Target, the FlgD Ig-like domain-containing protein from unclassified Acidobacteriota: MSRIARGGVGRAGAACLLAALVTCGCGPSEVLRVSTLQLGRSLNPDNSVGTHTTRFKPDDTVYLSILSDEPGYGTIAVQWRLNGQVVSEATRDVSYTRDAATEFHLQNSGGFPAGTYRVDVRINGQPAGSREFRVES
Starting nanobody, numbered sequentially along the chain: QVQLQESGGGLVQAGGSLRLSCAASGNTSSINLMGWYRQAPGKEREFVAAISRGGNTYYADSVKGRFTISRDNAKNTVYLQMNSLKPEDTAVYYCASVAIEYWGQGTQVTVSS

Backbone model:
Amino acid sequence: MSRIARGGVGRAGAACLLAALVTCGCGPSEVLRVSTLQLGRSLNPDNSVGTHTTRFKPDDTVYLSILSDEPGYGTIAVQWRLNGQVVSEATRDVSYTRDAATEFHLQNSGGFPAGTYRVDVRINGQPAGSREFRVES
Amino acid sequence: QVQLQESGGGLVQAGGSLRLSCAASGNTSSINLMGWYRQAPGKEREFVAAISRGGNTYYADSVKGRFTISRDNAKNTVYLQMNSLKPEDTAVYYCASVAIEYWGQGTQVTVSS
């Protein structure tokens, strides 16, 4: 096992500055754009939805995947609603240098109330789409 | 971090009533849907009732008409009024924050015939 003994460190100090100058596009320069919102019961290894559905049993995990075809940054906010009222919300700061899938989910081992749900997505405070689903016995 | 503490369980005769309380403490500002679940011996935990911060209520069919959930948002406390109790209602009752999954330790309710 070859140890980079930190000849990389002294060089990494200066090289980090030079690499920062050369690779100082340290993240994407554009705000994230959503290409697709997916709902389902499972995720693929890349965080896209595997089993697509808008109908769930109370003890299913509900996955939302937010797909982006291009690099981008921002704060993704989701609000999960039941009969119009927010029942869960989450945010995530992201900075992607390529296409990406960002996942959010609802999970409760005892199950969710049956009803009509909607998940609303915002990026940097701006609406970016929504999806409706049902939880039924 | 959120802590949920149940109280009010006990032993009661069939046809009787109990009132459970659940006090929430800690960082409760993001908790919108609160509820009760129960687990009888040898059975899976099941949904009983839930109430949103805005006061909308949801009930399992098996308790509808007998149980009433209510909420005091100023006290971060949820109540479950259980009337016309049956032996089938015997279980450990858990308070939960439903969508952000926090659980209390549970309180035993035993309904004797």

The structures here are computed, and so are the changes in binding, which reflect how a structure prediction model rated each variant's interface; nothing was measured.

### Variant 1: Tyr58→Val

The first substitution replaced Tyr58, in the binder's CDR2, with valine. The variant was much less likely to bind, by the model, so the starting design remained the baseline. Tyr58 had rested against two target residues, Leu82 on a strand and Pro113 in a loop. With valine the model gave no dependable placement, so the new contacts cannot be read. One plausible reason is size: valine is much smaller than tyrosine and has no aromatic ring, so it offers less surface to two nonpolar neighbors.

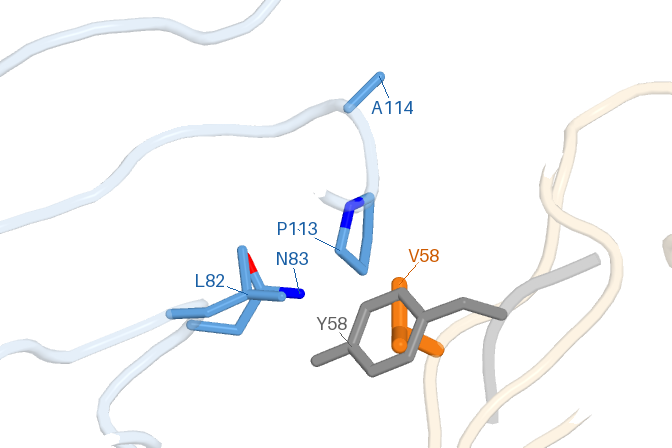
Close-up of Tyr58→Val, with the old side chain in gray, the new one in orange and the target's Leu82, Asn83, Pro113 and Ala114 in blue. These views use one predicted model apiece and draw its polar contacts as dashes; the text goes by what most predictions agree on, which may be fewer bonds.

### Variant 2: Leu33→Met

Next, Leu33 in the binder's CDR1 became methionine. Predicted binding was weaker, and Leu33 was kept. In the baseline, this leucine sat against the target's Val87 and Pro113, a nonpolar pairing. Methionine is also nonpolar, so a change of polarity is not an obvious explanation. Its longer, more flexible side chain may have suited the site less well, but the model settled on no reliable pose, and the contacts cannot confirm that.

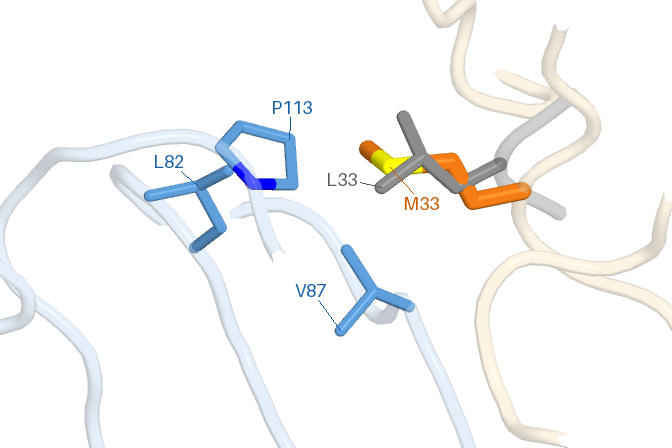
Close-up of Leu33→Met, with the target's Leu82, Val87 and Pro113.

### Variant 3: Val98→Ile

Here Val98, in the binder's CDR3, was exchanged for isoleucine. The modelled interface improved, and Ile98 was carried forward into a new baseline. Both residues made the same direct contacts: a hydrogen bond from the binder's backbone to the target's Asn108, and side-chain packing against the target's Phe112. Isoleucine is slightly larger and just as nonpolar, so it may cover the aromatic ring more fully. Elsewhere, the side chain of the binder's Asn32 now hydrogen-bonded to the backbone of the target's Val86, and that of Tyr58 to the backbone of Leu82.

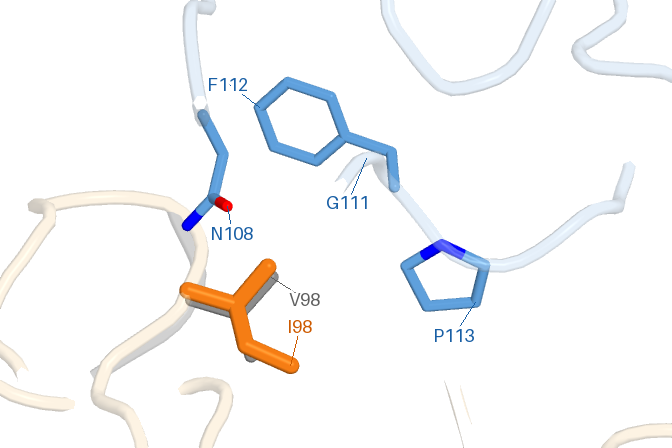
Close-up of Val98→Ile, with the target's Asn108, Gly111, Phe112 and Pro113.

### Variant 4: Glu101→Asn

This substitution put asparagine in place of Glu101, in CDR3. It was expected to hurt binding badly, and Glu101 stayed. The glutamate had lain against the target's loop residues Asn108 and Ser109, and its side chain had hydrogen-bonded to both the backbone and the side chain of Ser109. Asparagine is polar too, but it is shorter and carries no charge, which may leave it a poorer partner for this polar loop. No trustworthy pose emerged to show what it did instead.

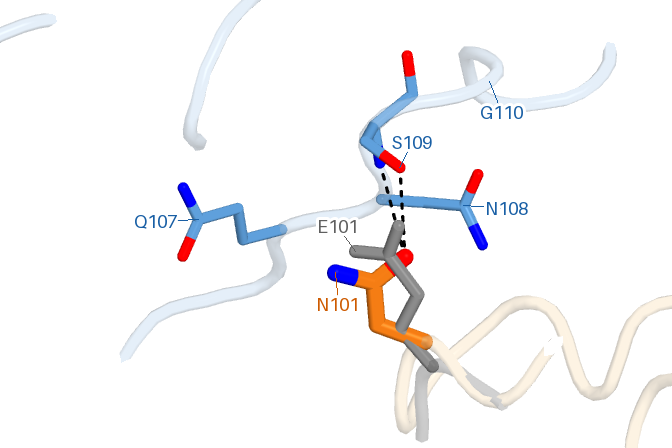
Close-up of Glu101→Asn, with the target's Gln107, Asn108, Ser109 and Gly110.

### Variant 5: Ile98→Thr

The recently introduced Ile98 was now replaced by threonine. Computed binding went down sharply, and the baseline kept its isoleucine. Threonine is close to valine in size but has a polar hydroxyl group. Since valine had served in the starting design, polarity is a likelier culprit than size: a hydroxyl is a poor match for the target's Phe112, against which Ile98 had packed. That remains an inference, because the model did not place this variant with confidence.

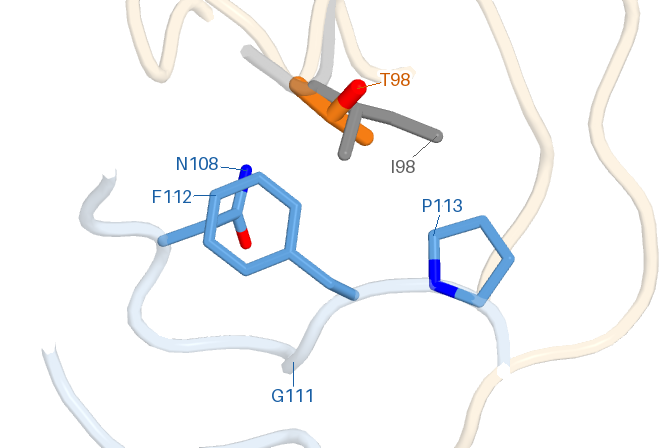
Close-up of Ile98→Thr, the variant laid onto the earlier design's pose, with the target's Asn108, Gly111, Phe112 and Pro113.

### Variant 6: Ser52→Pro

In CDR2, Ser52 was changed to proline. The variant was far more likely to bind, by the model, and Pro52 joined Ile98 in the baseline. Ser52 had only grazed the target's strand residues Gln85 and Val87, whereas Pro52 lay firmly against both. Proline's nonpolar, rigid ring probably suits this surface better than a small polar side chain. Other contacts appeared nearby: backbone hydrogen bonds from the binder's Gly54 and Asn56 to Gln85, and one between the backbones of the binder's Leu33 and the target's Val87.

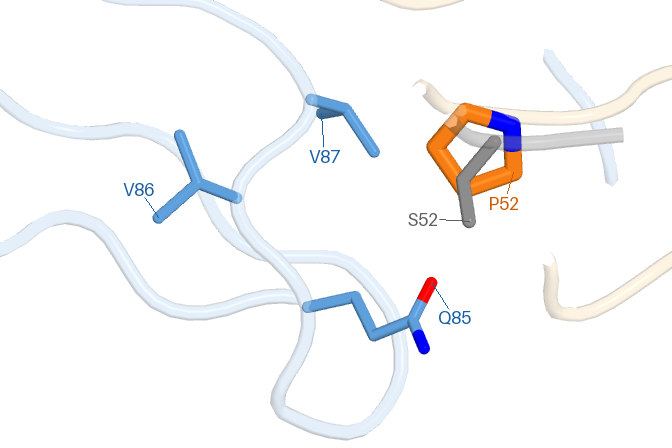
Close-up of Ser52→Pro, with the target's Gln85, Val86 and Val87.

### Variant 7: Glu101→Asn

Asparagine was tried again at position 101, this time on the baseline with Pro52 and Ile98. The substitution was still expected to hurt, though less severely than before, and Glu101 was retained. This time the pose was readable. Asn101 hydrogen-bonded to the target's Gln107 and Asn108, packed against both, and kept a side-chain hydrogen bond to the backbone of Ser109. What it lacked was glutamate's bond to the side chain of Ser109. Losing that bond, along with the charge, may matter more than the contacts gained.

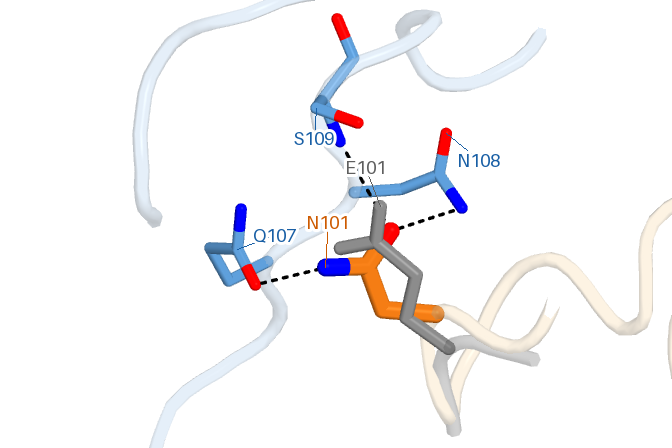
Close-up of Glu101→Asn on the later baseline, with the target's Gln107, Asn108 and Ser109.

### Variant 8: Ser97→Lys

Ser97, at the start of the binder's CDR3, was swapped for lysine. The modelled interface deteriorated greatly, so the serine stayed. Ser97 had done little itself, just brushing the target's Asn108, and Lys97 found no lasting contact at all. The losses lay elsewhere: the backbone bond between the binder's Leu33 and the target's Val87, the packing of Pro52 on Val87, and that of Asn56 on Gln85. A long, charged side chain may be hard to accommodate here without disturbing its surroundings.

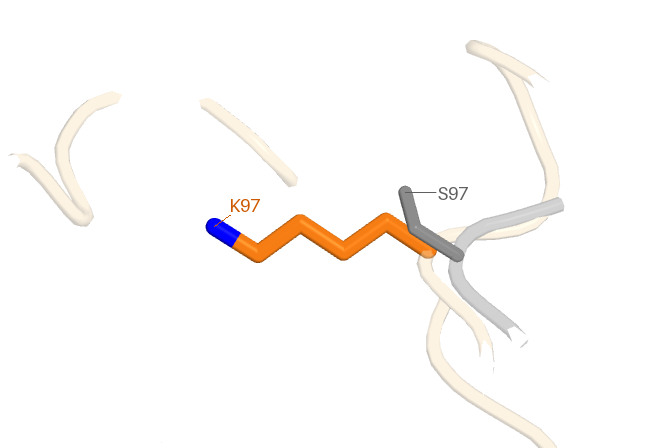
Close-up of Ser97→Lys; no target residue is close enough to be drawn.

### Variant 9: Glu101→Tyr

At position 101, tyrosine now took the place of glutamate. Predicted binding was much weaker, and the baseline did not change. Tyrosine can form hydrogen bonds, but it is bulky, aromatic and uncharged, quite unlike the side chain that had bonded to the target's Ser109 and packed on Asn108. That bulk may be unwelcome beside this polar loop. The model offered no firm pose, so the fate of the individual contacts is unknown.

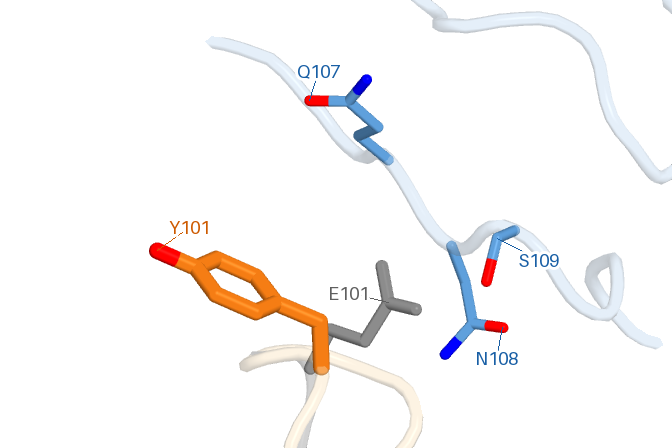
Close-up of Glu101→Tyr, the variant laid onto the earlier design's pose, with the target's Gln107, Asn108 and Ser109.

### Variant 10: Tyr58→Leu

Attention returned to CDR2, where Tyr58 was replaced by leucine. Computed binding was essentially unchanged, and the baseline kept its tyrosine. Leu58 still packed against the target's Leu82, as one nonpolar side chain against another, but no longer reached Pro113. Three other contacts also disappeared: the binder's Leu33 with Pro113, Pro52 with Val87, and Ile98 with Asn108. The contacts alone do not explain why so many losses cost so little.

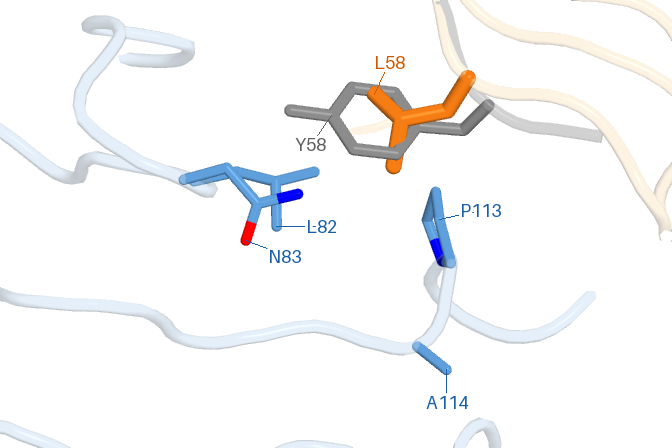
Close-up of Tyr58→Leu, with the target's Leu82, Asn83, Pro113 and Ala114.

### Variant 11: Glu101→Asp

Glu101 was next shortened to aspartate, which keeps the negative charge. By the model, the variant was less likely to bind, and glutamate remained in place. On paper the contacts looked good: Asp101 hydrogen-bonded to the side chains of the target's Asn108 and Ser109 and to the backbone of Ser109, and it still packed on Asn108. Charge alone, then, does not seem to be enough. Glutamate's extra length may suit the site better, though the listed contacts do not show how.

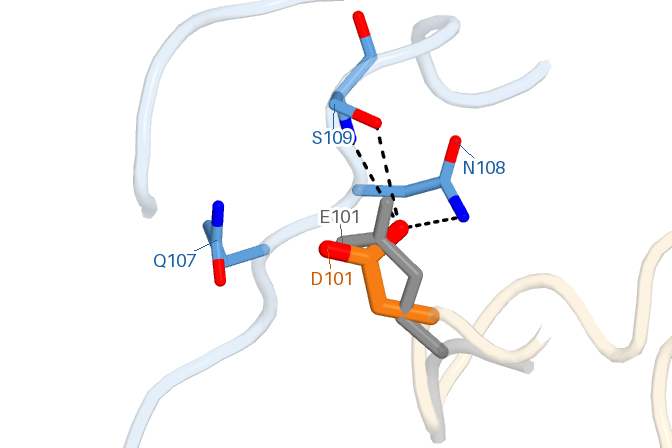
Close-up of Glu101→Asp, with the target's Gln107, Asn108 and Ser109.

### Variant 12: Glu101→Arg

This variant carried arginine at position 101, reversing the charge. It was expected to hurt binding severely, and the baseline held. Arginine is long and forms hydrogen bonds readily, so reach and polarity by themselves do not appear to satisfy the target's loop around Asn108 and Ser109. The switch from negative to positive is the plainest candidate for the cause, but without a reliable pose it cannot be checked against contacts.

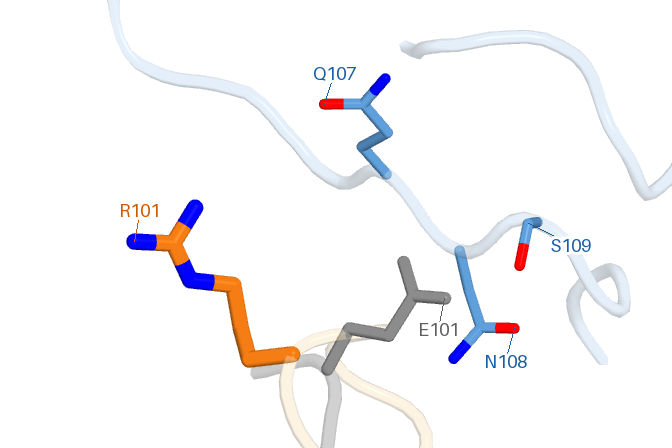
Close-up of Glu101→Arg, the variant laid onto the earlier design's pose, with the target's Gln107, Asn108 and Ser109.

### Variant 13: Asn32→Asp

In CDR1, Asn32 became aspartate, a side chain of nearly the same size but with a negative charge. Predicted binding weakened, and Asn32 was kept. The asparagine side chain had hydrogen-bonded to the backbone of the target's Val86 while packing on Val87. Asp32 kept the packing but lost the hydrogen bond, and the binder's Pro52 also lost its contact with Val87. The missing bond is a reasonable explanation, with the added charge as its likely source.

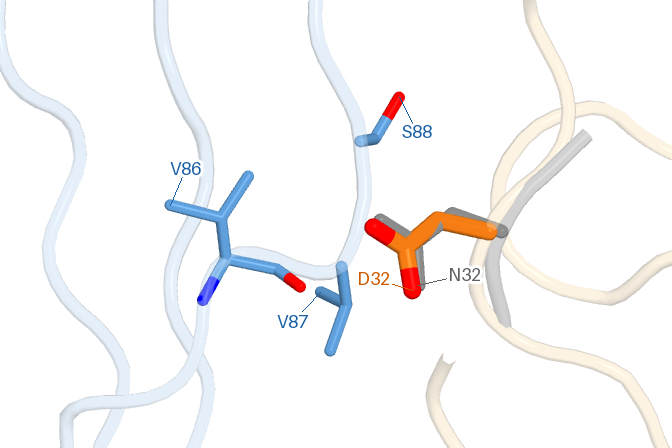
Close-up of Asn32→Asp, with the target's Val86, Val87 and Ser88.

### Variant 14: Ile100→Asn

Ile100, in CDR3, was changed to asparagine, a switch from nonpolar to polar. The model saw no real difference in binding, and the isoleucine stayed. Ile100 had only skimmed the target's Ser88, and Asn100 made no lasting contact. With so little touching the target before or after, it is unsurprising that the change in polarity hardly registered.

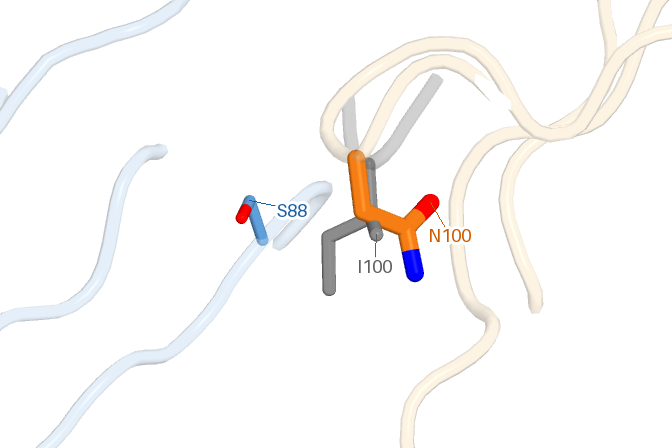
Close-up of Ile100→Asn, with the target's Ser88.

### Variant 15: Glu101→Ser

Serine then replaced Glu101, leaving a small, uncharged side chain. The modelled interface became far worse, and Glu101 was retained. Where glutamate had packed on the target's Asn108 and hydrogen-bonded to Ser109, Ser101 made only glancing contact with Gln107 and Asn108. Serine is polar but short, so it probably cannot replace what glutamate provided.

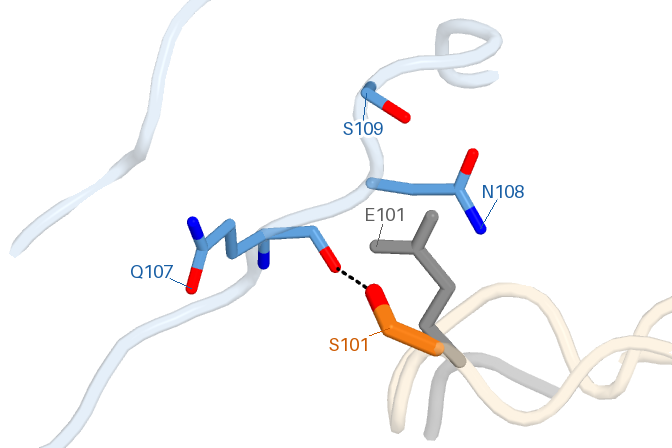
Close-up of Glu101→Ser, with the target's Gln107, Asn108 and Ser109.

### Variant 16: Tyr58→Val

Valine was tried once more at position 58, now with Pro52 and Ile98 present. This time the substitution was expected to help, and Val58 entered the baseline. It packed on the target's Leu82 but, unlike Tyr58, not on Pro113. Also gone were the backbone bond between the binder's Leu33 and the target's Val87, the packing of Pro52 on Val87, and that of Ile98 on Asn108. The contacts therefore do not explain the gain. The surroundings evidently matter, but no variant shows whether Pro52, Ile98 or both made valine acceptable.

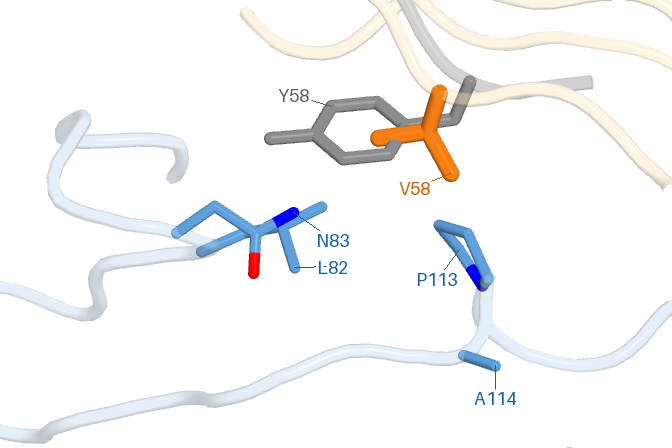
Close-up of Tyr58→Val on the later baseline, with the target's Leu82, Asn83, Pro113 and Ala114.

### The final design

The overall best was this last variant, which combines Ser52→Pro, Tyr58→Val and Val98→Ile. By the model, it is far more likely to bind than the starting nanobody.

Final design: QVQLQESGGGLVQAGGSLRLSCAASGNTSSINLMGWYRQAPGKEREFVAAIPRGGNTVYADSVKGRFTISRDNAKNTVYLQMNSLKPEDTAVYYCASIAIEYWGQGTQVTVSS

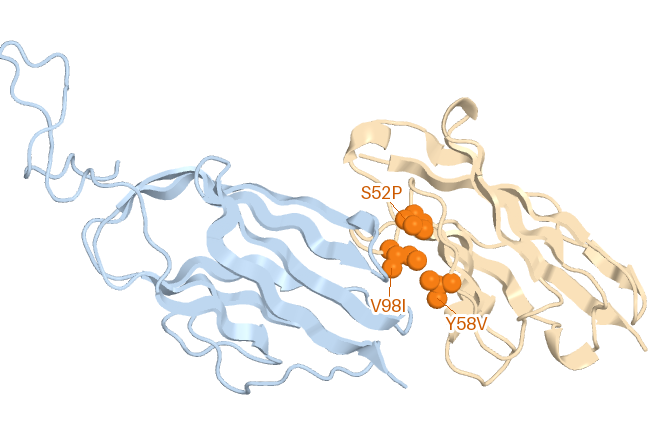
The whole final complex, with the target in pale blue, the binder in pale orange, and the side chains that differ from the start, Pro52, Val58 and Ile98, as orange spheres.

### What this target wants from a binder

The predictions favor a binder that pairs nonpolar side chains with the target's strand residues Leu82 and Val87 and its loop residue Phe112, and a well-fitted acidic one with the loop at Asn108 and Ser109.

Position 101 was the most demanding. Glutamate was preferred to asparagine, aspartate, tyrosine, arginine and serine, so neither negative charge nor hydrogen bonding alone seems sufficient. At position 98, facing Phe112, the predictions favor a nonpolar, branched side chain, with isoleucine ahead of valine and polar threonine best avoided. At position 52, proline was strongly preferred to serine beside Gln85 and Val87.

Position 58 depends on its context. Valine looked harmful in the starting design but helpful alongside Pro52 and Ile98, where leucine roughly matched tyrosine. In CDR1, the predictions favor keeping Asn32, which reaches the backbone of Val86, and Leu33, which lies against Val87. Lysine at position 97 is best avoided, while position 100 tolerated a polar replacement and appears to matter little.